Mutating a nanobody against excinuclease ABC subunit C

The nanobody covers a patch of Microbacterium excinuclease ABC subunit C made of beta strands and neighbouring helices. The surface mixes charged side chains, hydrophobic side chains and backbone groups available for hydrogen bonding. Nothing here has been assayed: all structures and effects on binding are a model's predictions.

Target sequence: MPFTYILRCADGTFYAGSTRDLGRRIEQHEAGMGSAYTRRRLPVELAWSGEFERIDDAFAWEKRIQGWSHAKREAFILGGIDAVRGWSVRTRHSP

Starting nanobody: QVQLQESGGGLVQAGGSLRLSCAASGNIFSISLMGWYRQAPGKEREFVAAIWGDGTAKYADSVKGRFTISRDNAKNTVYLQMNSLKPEDTAVYYCASGGQFYWGQGTQVTVSS

Numbering runs sequentially along each chain. At the start, the binder's W52 in CDR2 rests against target R8, F14, E45, A47 and I77. In the same loop, D54 forms a salt bridge with target R8, and K58 with target E74. Binder S32 and the backbone of G53 hydrogen-bond to target E45, while framework residues Y37 and F47 meet target L78.

The first mutant combines T56V and K58L in CDR2 with G99I in CDR3. Predicted binding is much weaker than for the starting design. The model cannot place it reliably, so only the old contacts offer clues. Leucine cannot keep the salt bridge from K58 to target E74, and isoleucine may crowd target A47 and W48, which glycine only grazes. The starting design remains the running best.

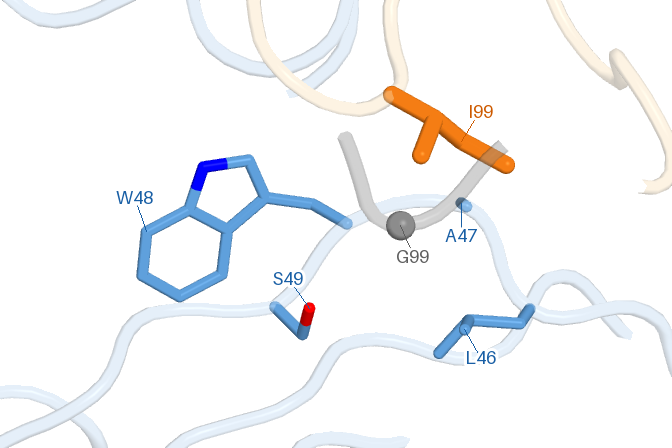
G99I beside target L46, A47, W48 and S49, with the old side chain gray, the new one orange and target residues blue. The close-ups each come from a single predicted structure, whose polar contacts are dashed; a bond that most other predictions lack is treated as absent in the text.

S30A and S32T, both in CDR1, leave predicted affinity about the same. Binder position 30 is marginal as either serine or alanine, just brushing target L46. Threonine retains a hydroxyl at position 32, and with it the hydrogen bond to target E45, which probably explains the tolerance. Neither mutation is kept.

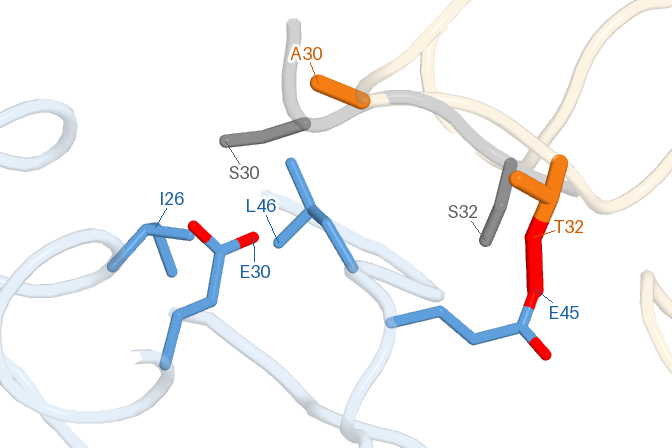
S32T and S30A with target I26, E30, E45 and L46.

Q100R and F101R place arginines in CDR3, and the predicted effect is positive. The old side chains hardly reach the target. Now R100 hydrogen-bonds to the backbone of target F76 and I77, near a helix end where exposed carbonyls should suit a positive donor. Binder R101 lies against target F3 and forms a salt bridge with target E51, while binder F29 gains contact with target I26 and L46. Either mutation could be responsible, and both enter the running best.

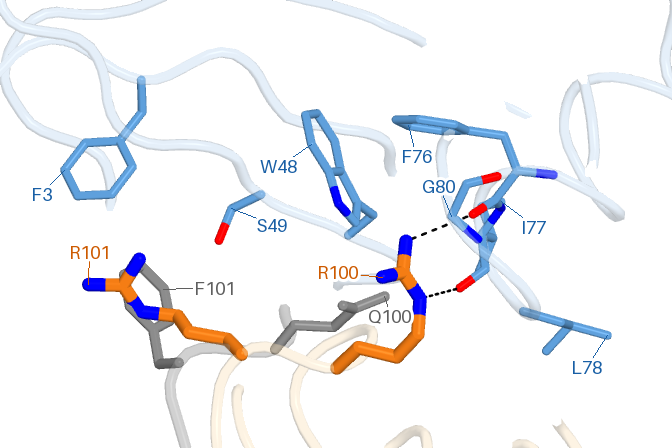
Q100R and F101R among target F3, W48, S49, F76 and I77.

With S32T in CDR1 and G99N in CDR3, predicted affinity is lower. In the running best, G99 makes a backbone-to-backbone hydrogen bond with target A47. Asparagine trades it for contact with target W48 and hydrogen bonding to target S49, while T32 only skims target E45 and L46. Since S32T is tolerated in the earlier pairing, G99N is the likelier cause. Both are dropped.

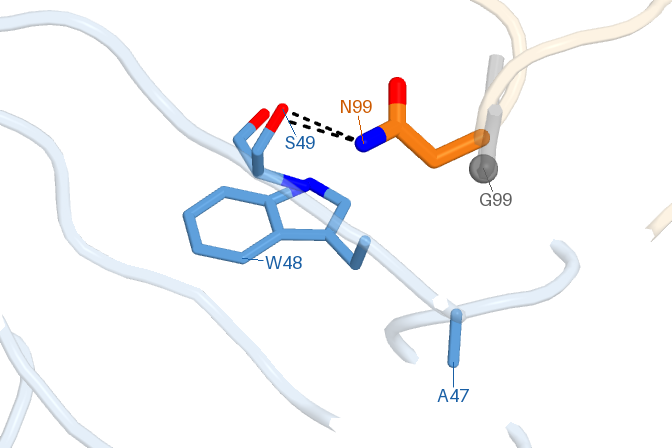
G99N next to target A47, W48 and S49.

D54Y in CDR2, together with G98S and R100K in CDR3, is expected to hurt considerably. Tyrosine leans on target P43 and E45 but gives up the salt bridge to target R8. Lysine bonds to the backbone of target G79 instead of F76 and I77, suggesting that charge alone does not reproduce arginine's broad hydrogen-bonding group. Binder position 98 stays peripheral. The running best is unchanged.

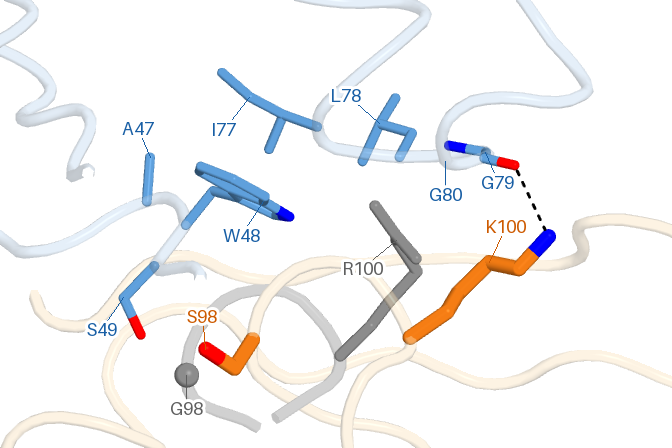
R100K and G98S with target A47, W48, S49, I77 and G79.

The mutant carrying G53E and T56G in CDR2 and R101N in CDR3 is far less likely to bind, by the model. Binder position 53 loses its backbone hydrogen bond to target E45 and brings a negative charge close to it, which is probably repulsive. N101 hydrogen-bonds to target S49 but lacks arginine's contacts with target F3 and E51. G56 has no lasting contact, and binder F29 and W52 lose target L46 and I77, respectively. Nothing is kept.

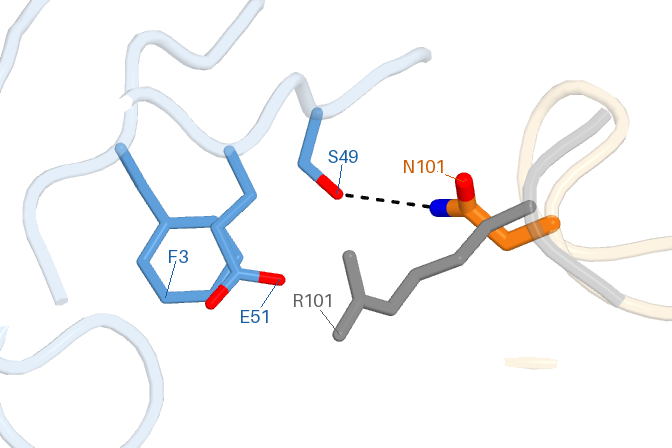
R101N near target F3, S49 and E51.

For W52Y in CDR2 with R101K in CDR3, predicted binding is stronger. Tyrosine still lies against target R8, F14 and E45. It gives up target A47 and I77 but adds a hydrogen bond to target E74, so a ring with a polar tip may suit this partly charged site. Binder L33 also gains a backbone hydrogen bond to target E45. K101 loses the salt bridge to target E51, which appears dispensable here. Both mutations join the running best.

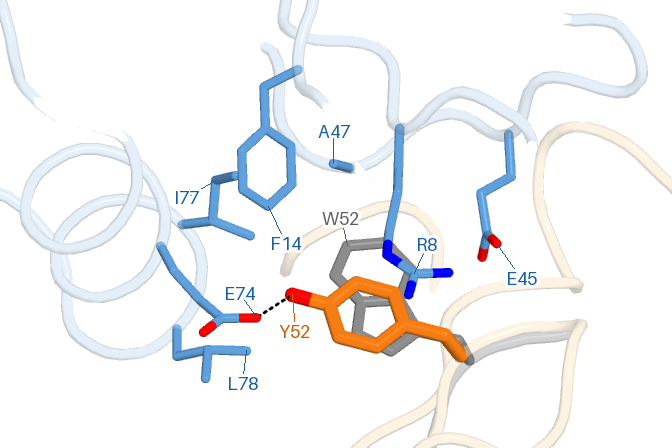
W52Y among target R8, F14, E45, A47, E74 and I77.

F29R in CDR1 and K101L in CDR3 have a negative predicted effect. F29 nestles among target L7, I26, E30, E45 and L46, whereas arginine only brushes E30, plausibly because the patch is largely hydrophobic. Binder position 101 makes little contact either way. Elsewhere, binder S30 gains a hydrogen bond to target E30, but R100 lets go of the backbone of target F76 and I77. The mutant is set aside.

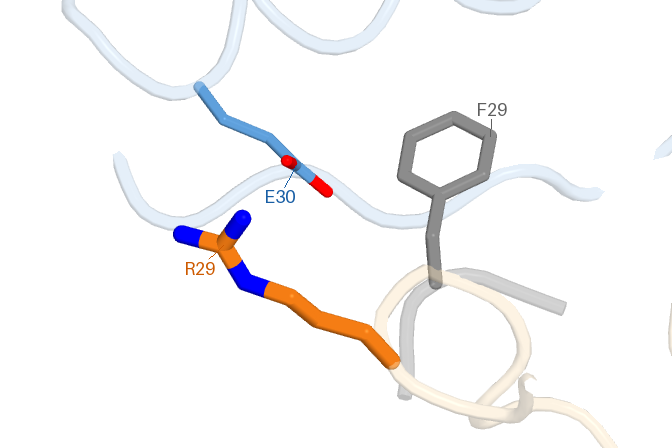
F29R near target E30, with the old binder laid onto the new pose.

F29I and L33Y in CDR1 come with G99H in CDR3, and predicted affinity is much lower. Y33 extends beyond target A47 to I77 and L78, and H99 lies along target L46, W48 and S49, each adding hydrogen bonding. However, I29 leaves the patch that phenylalanine fills, binder position 99 loses its backbone bond to target A47, and R100 loses target F76. These losses seem to outweigh the new contacts. The running best stands.

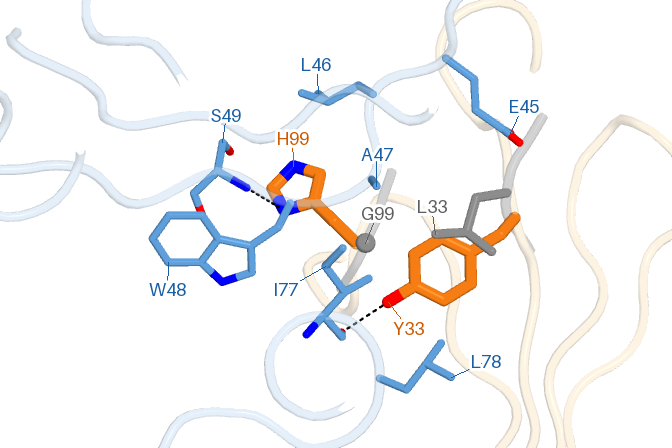
L33Y and G99H with target E45 through S49, I77 and L78.

Pairing S30P in CDR1 with D54E in CDR2 makes predicted binding weaker. Glutamate keeps the salt bridge to target R8, but its charge sits near target E45, and proline loses serine's faint contact with target L46. Binder F29 also loses target I26, L33 its bond to target E45, and R100 shifts from target F76 toward G79. A longer acid or a stiffer loop may be displacing the binder. Neither is carried forward.

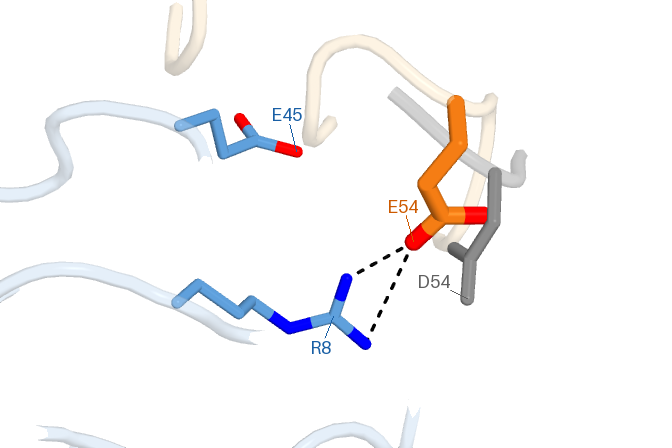
D54E beside target R8 and E45.

N27L in CDR1, with Y52N and D54G in CDR2, has a strongly negative predicted effect. No dependable bound structure emerges. N27 has no regular target contact to lose, so the CDR2 mutations are the more plausible cause: they remove both the ring lying against target R8, F14 and E45 and the acid paired with R8. All are discarded.

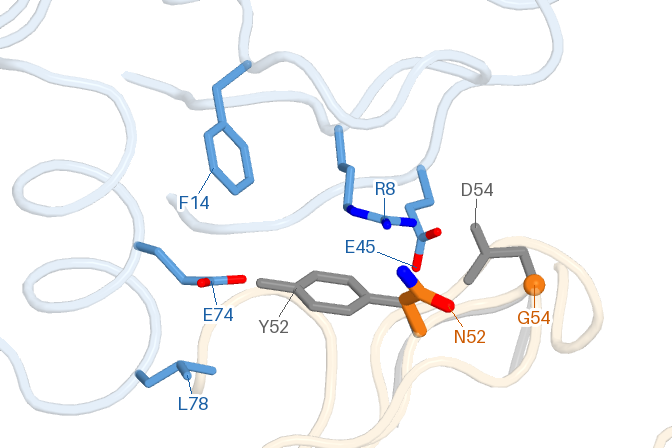
Y52N and D54G near target R8, F14, E45 and E74, with the mutant laid onto the earlier design's pose.

With Y52R and K58F in CDR2 and R100Y in CDR3, the nanobody is much less likely to bind, by the model. Its position on the target is uncertain. Arginine at binder position 52 would put a positive charge beside target R8, phenylalanine cannot form a salt bridge with target E74, and tyrosine is unlikely to match R100's hold on the target backbone. Any of these could matter, and none is kept.

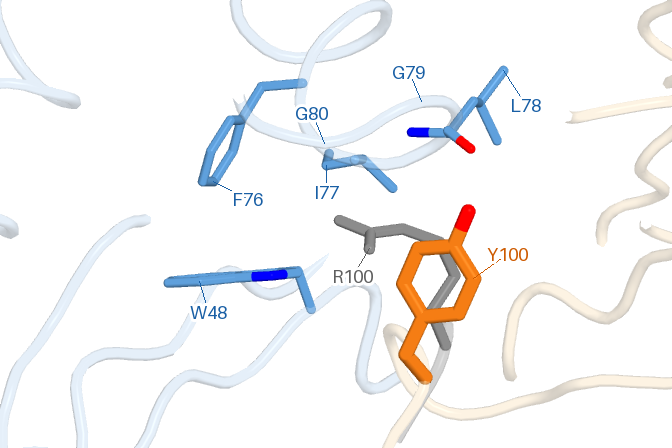
R100Y near target W48 and F76 through G80, with the mutant laid onto the earlier design's pose.

F29Y and S30M in CDR1, with G99P in CDR3, are expected to help. Y29 keeps only target I26 from phenylalanine's patch, but M30 settles onto target L46, which serine scarcely reaches. Proline exchanges glycine's backbone bond to target A47 for nonpolar contact with target W48 and I77, and may also steady the loop. Binder S32 gains a hydrogen bond to target E45 as L33 loses its own. The added hydrophobic contact may explain the result, though no mutation is isolated. This becomes the running best.

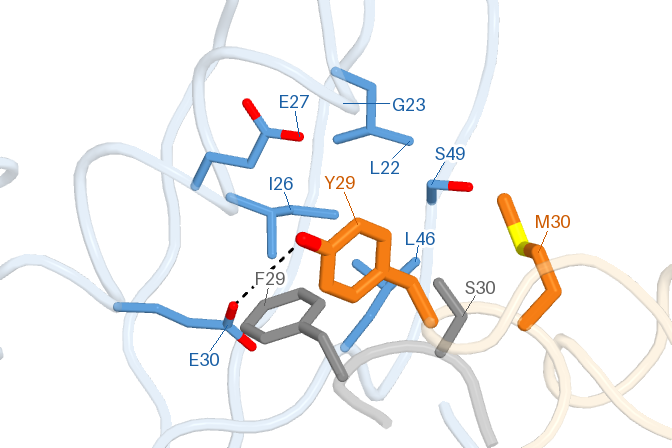
F29Y and S30M with target L22, I26, E27, E30 and L46.

S32H, K58N and R100N alter CDR1, CDR2 and CDR3, respectively. Predicted binding is far weaker. H32 touches target E45 without serine's hydrogen bond, and N58 keeps target L78 but loses the salt bridge to E74. The short N100 no longer reaches the helix end at target F76, I77 and G79. Binder M30 and K101 also lose contacts with target L46 and S49, respectively, suggesting a general loosening. The running best holds.

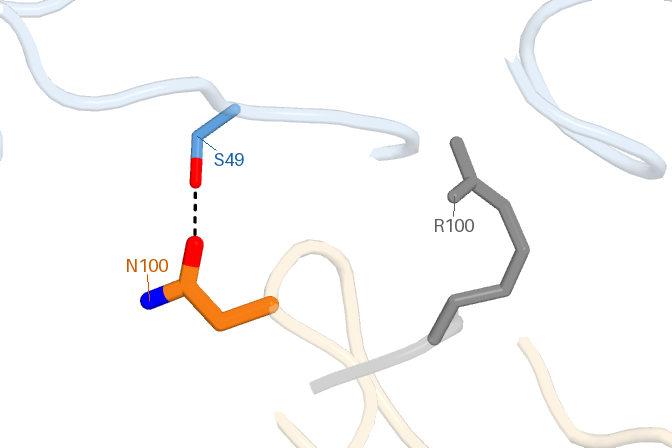
R100N near target S49, with the old binder laid onto the new pose.

S32N in CDR1 and K58H in CDR2 give a much lower predicted affinity. N32 stays against target E45 but does not hydrogen-bond to it. H58 still meets target E74 and L78, with a hydrogen bond replacing the salt bridge to E74. Histidine is mostly neutral, so lysine's charge may matter, although these modest contact changes do not fully explain so large a drop. Both are left behind.

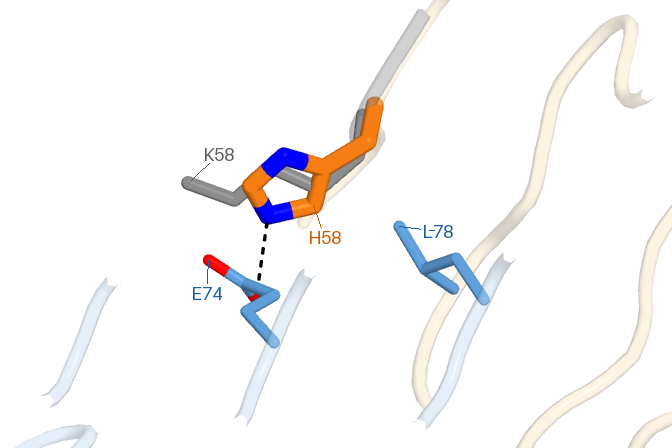
K58H beside target E74 and L78.

The predicted effect of Y29F and L33Y in CDR1 plus Y52R in CDR2 is strongly negative. The model finds no convincing placement. Phenylalanine at binder position 29 is familiar from earlier running bests, so suspicion falls on the other mutations. Tyrosine adds bulk where L33 meets target A47, and arginine again replaces the ring beside the positive target R8. The mutant is dropped.

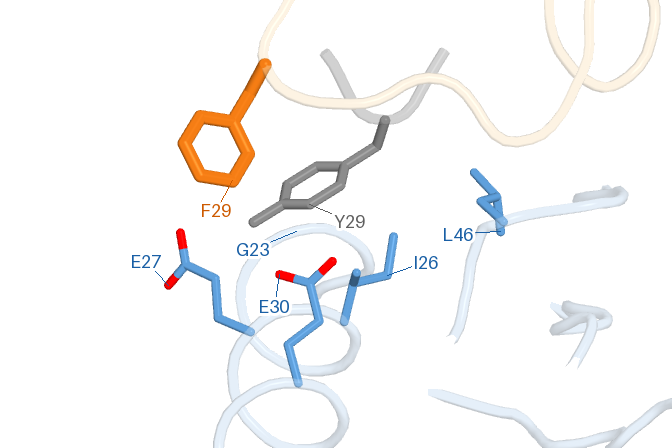
Y29F near target G23, I26, E27, E30 and L46, with the mutant laid onto the earlier design's pose.

L33G in CDR1 and G53E in CDR2 are expected to hurt badly. Without a trustworthy complex, the explanation rests on the old contacts. Glycine removes the side chain covering target A47, and glutamate introduces an acid where the binder backbone bonds to target E45, probably inviting the same repulsion as in the earlier G53E mutant. Neither is retained.

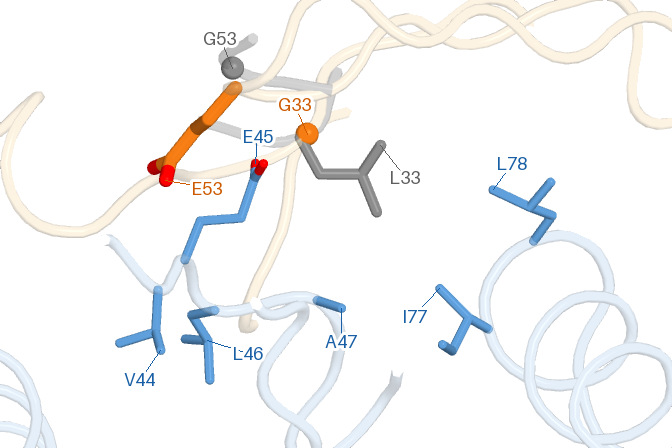
G53E and L33G near target E45, L46, A47 and I77, with the mutant laid onto the earlier design's pose.

S32Y in CDR1, D54S in CDR2 and P99G in CDR3 make predicted binding much weaker. Y32 rests on target L46 in place of serine's bond to target E45. S54 hydrogen-bonds to target E45 but forfeits the salt bridge to R8, so removing the close pair of acids is apparently not enough to compensate. Glycine loses proline's snug contact with target W48 and I77, and the adjacent R100 releases the backbone of target F76 and I77. These mutations are not kept.

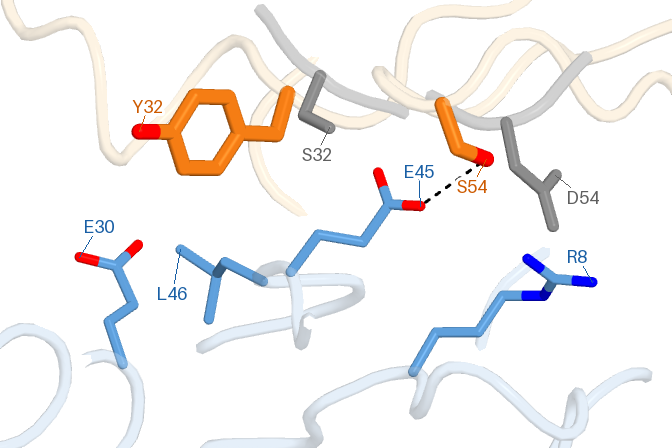
S32Y and D54S with target R8, E30, E45 and L46.

The best design overall carries F29Y, S30M, W52Y, G99P, Q100R and F101K. Its predicted affinity is far higher than that of the starting nanobody, and its interface is modelled with confidence.

Final sequence: QVQLQESGGGLVQAGGSLRLSCAASGNIYMISLMGWYRQAPGKEREFVAAIYGDGTAKYADSVKGRFTISRDNAKNTVYLQMNSLKPEDTAVYYCASGPRKYWGQGTQVTVSS

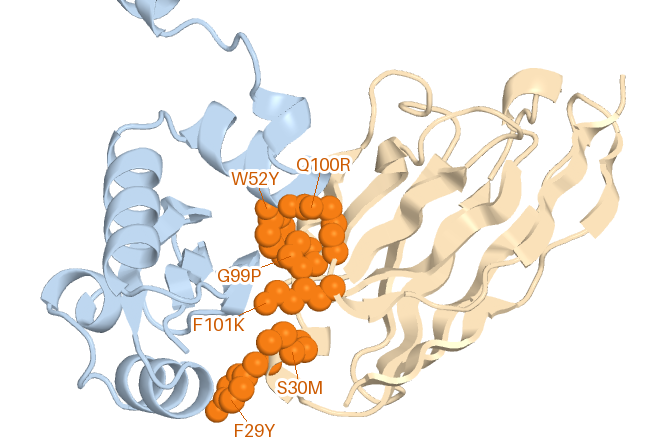
The whole final complex, with the target pale blue, the binder pale orange and side chains that differ from the start as orange spheres.

The predictions favor a binder whose CDR2 matches the target's charges: tyrosine at 52 against target R8 and E45 and bonded to E74, glycine at 53 with its backbone bonded to target E45, aspartate at 54 for target R8, and lysine at 58 for target E74. In CDR3 they favor proline at 99 against target W48 and I77, and arginine at 100 for the backbone of target F76 and I77. Binder position 101 accepts arginine or lysine, the latter ending up hydrogen-bonded to target S49.

In CDR1 the favored pattern is an aromatic ring at 29 on target I26, methionine at 30 on target L46, a small hydroxyl side chain at 32 for target E45, and leucine at 33 on target A47. Framework Y37 and F47 hold target L78, though neither is varied.

Because the mutations come in groups, each preference is an inference. Within that limit, the predictions argue against an acid at binder position 53, losing the ring at 29 or 52, replacing D54, K58 or R100 even with a related residue, and adding bulk at 32 or 33 at the expense of existing contacts.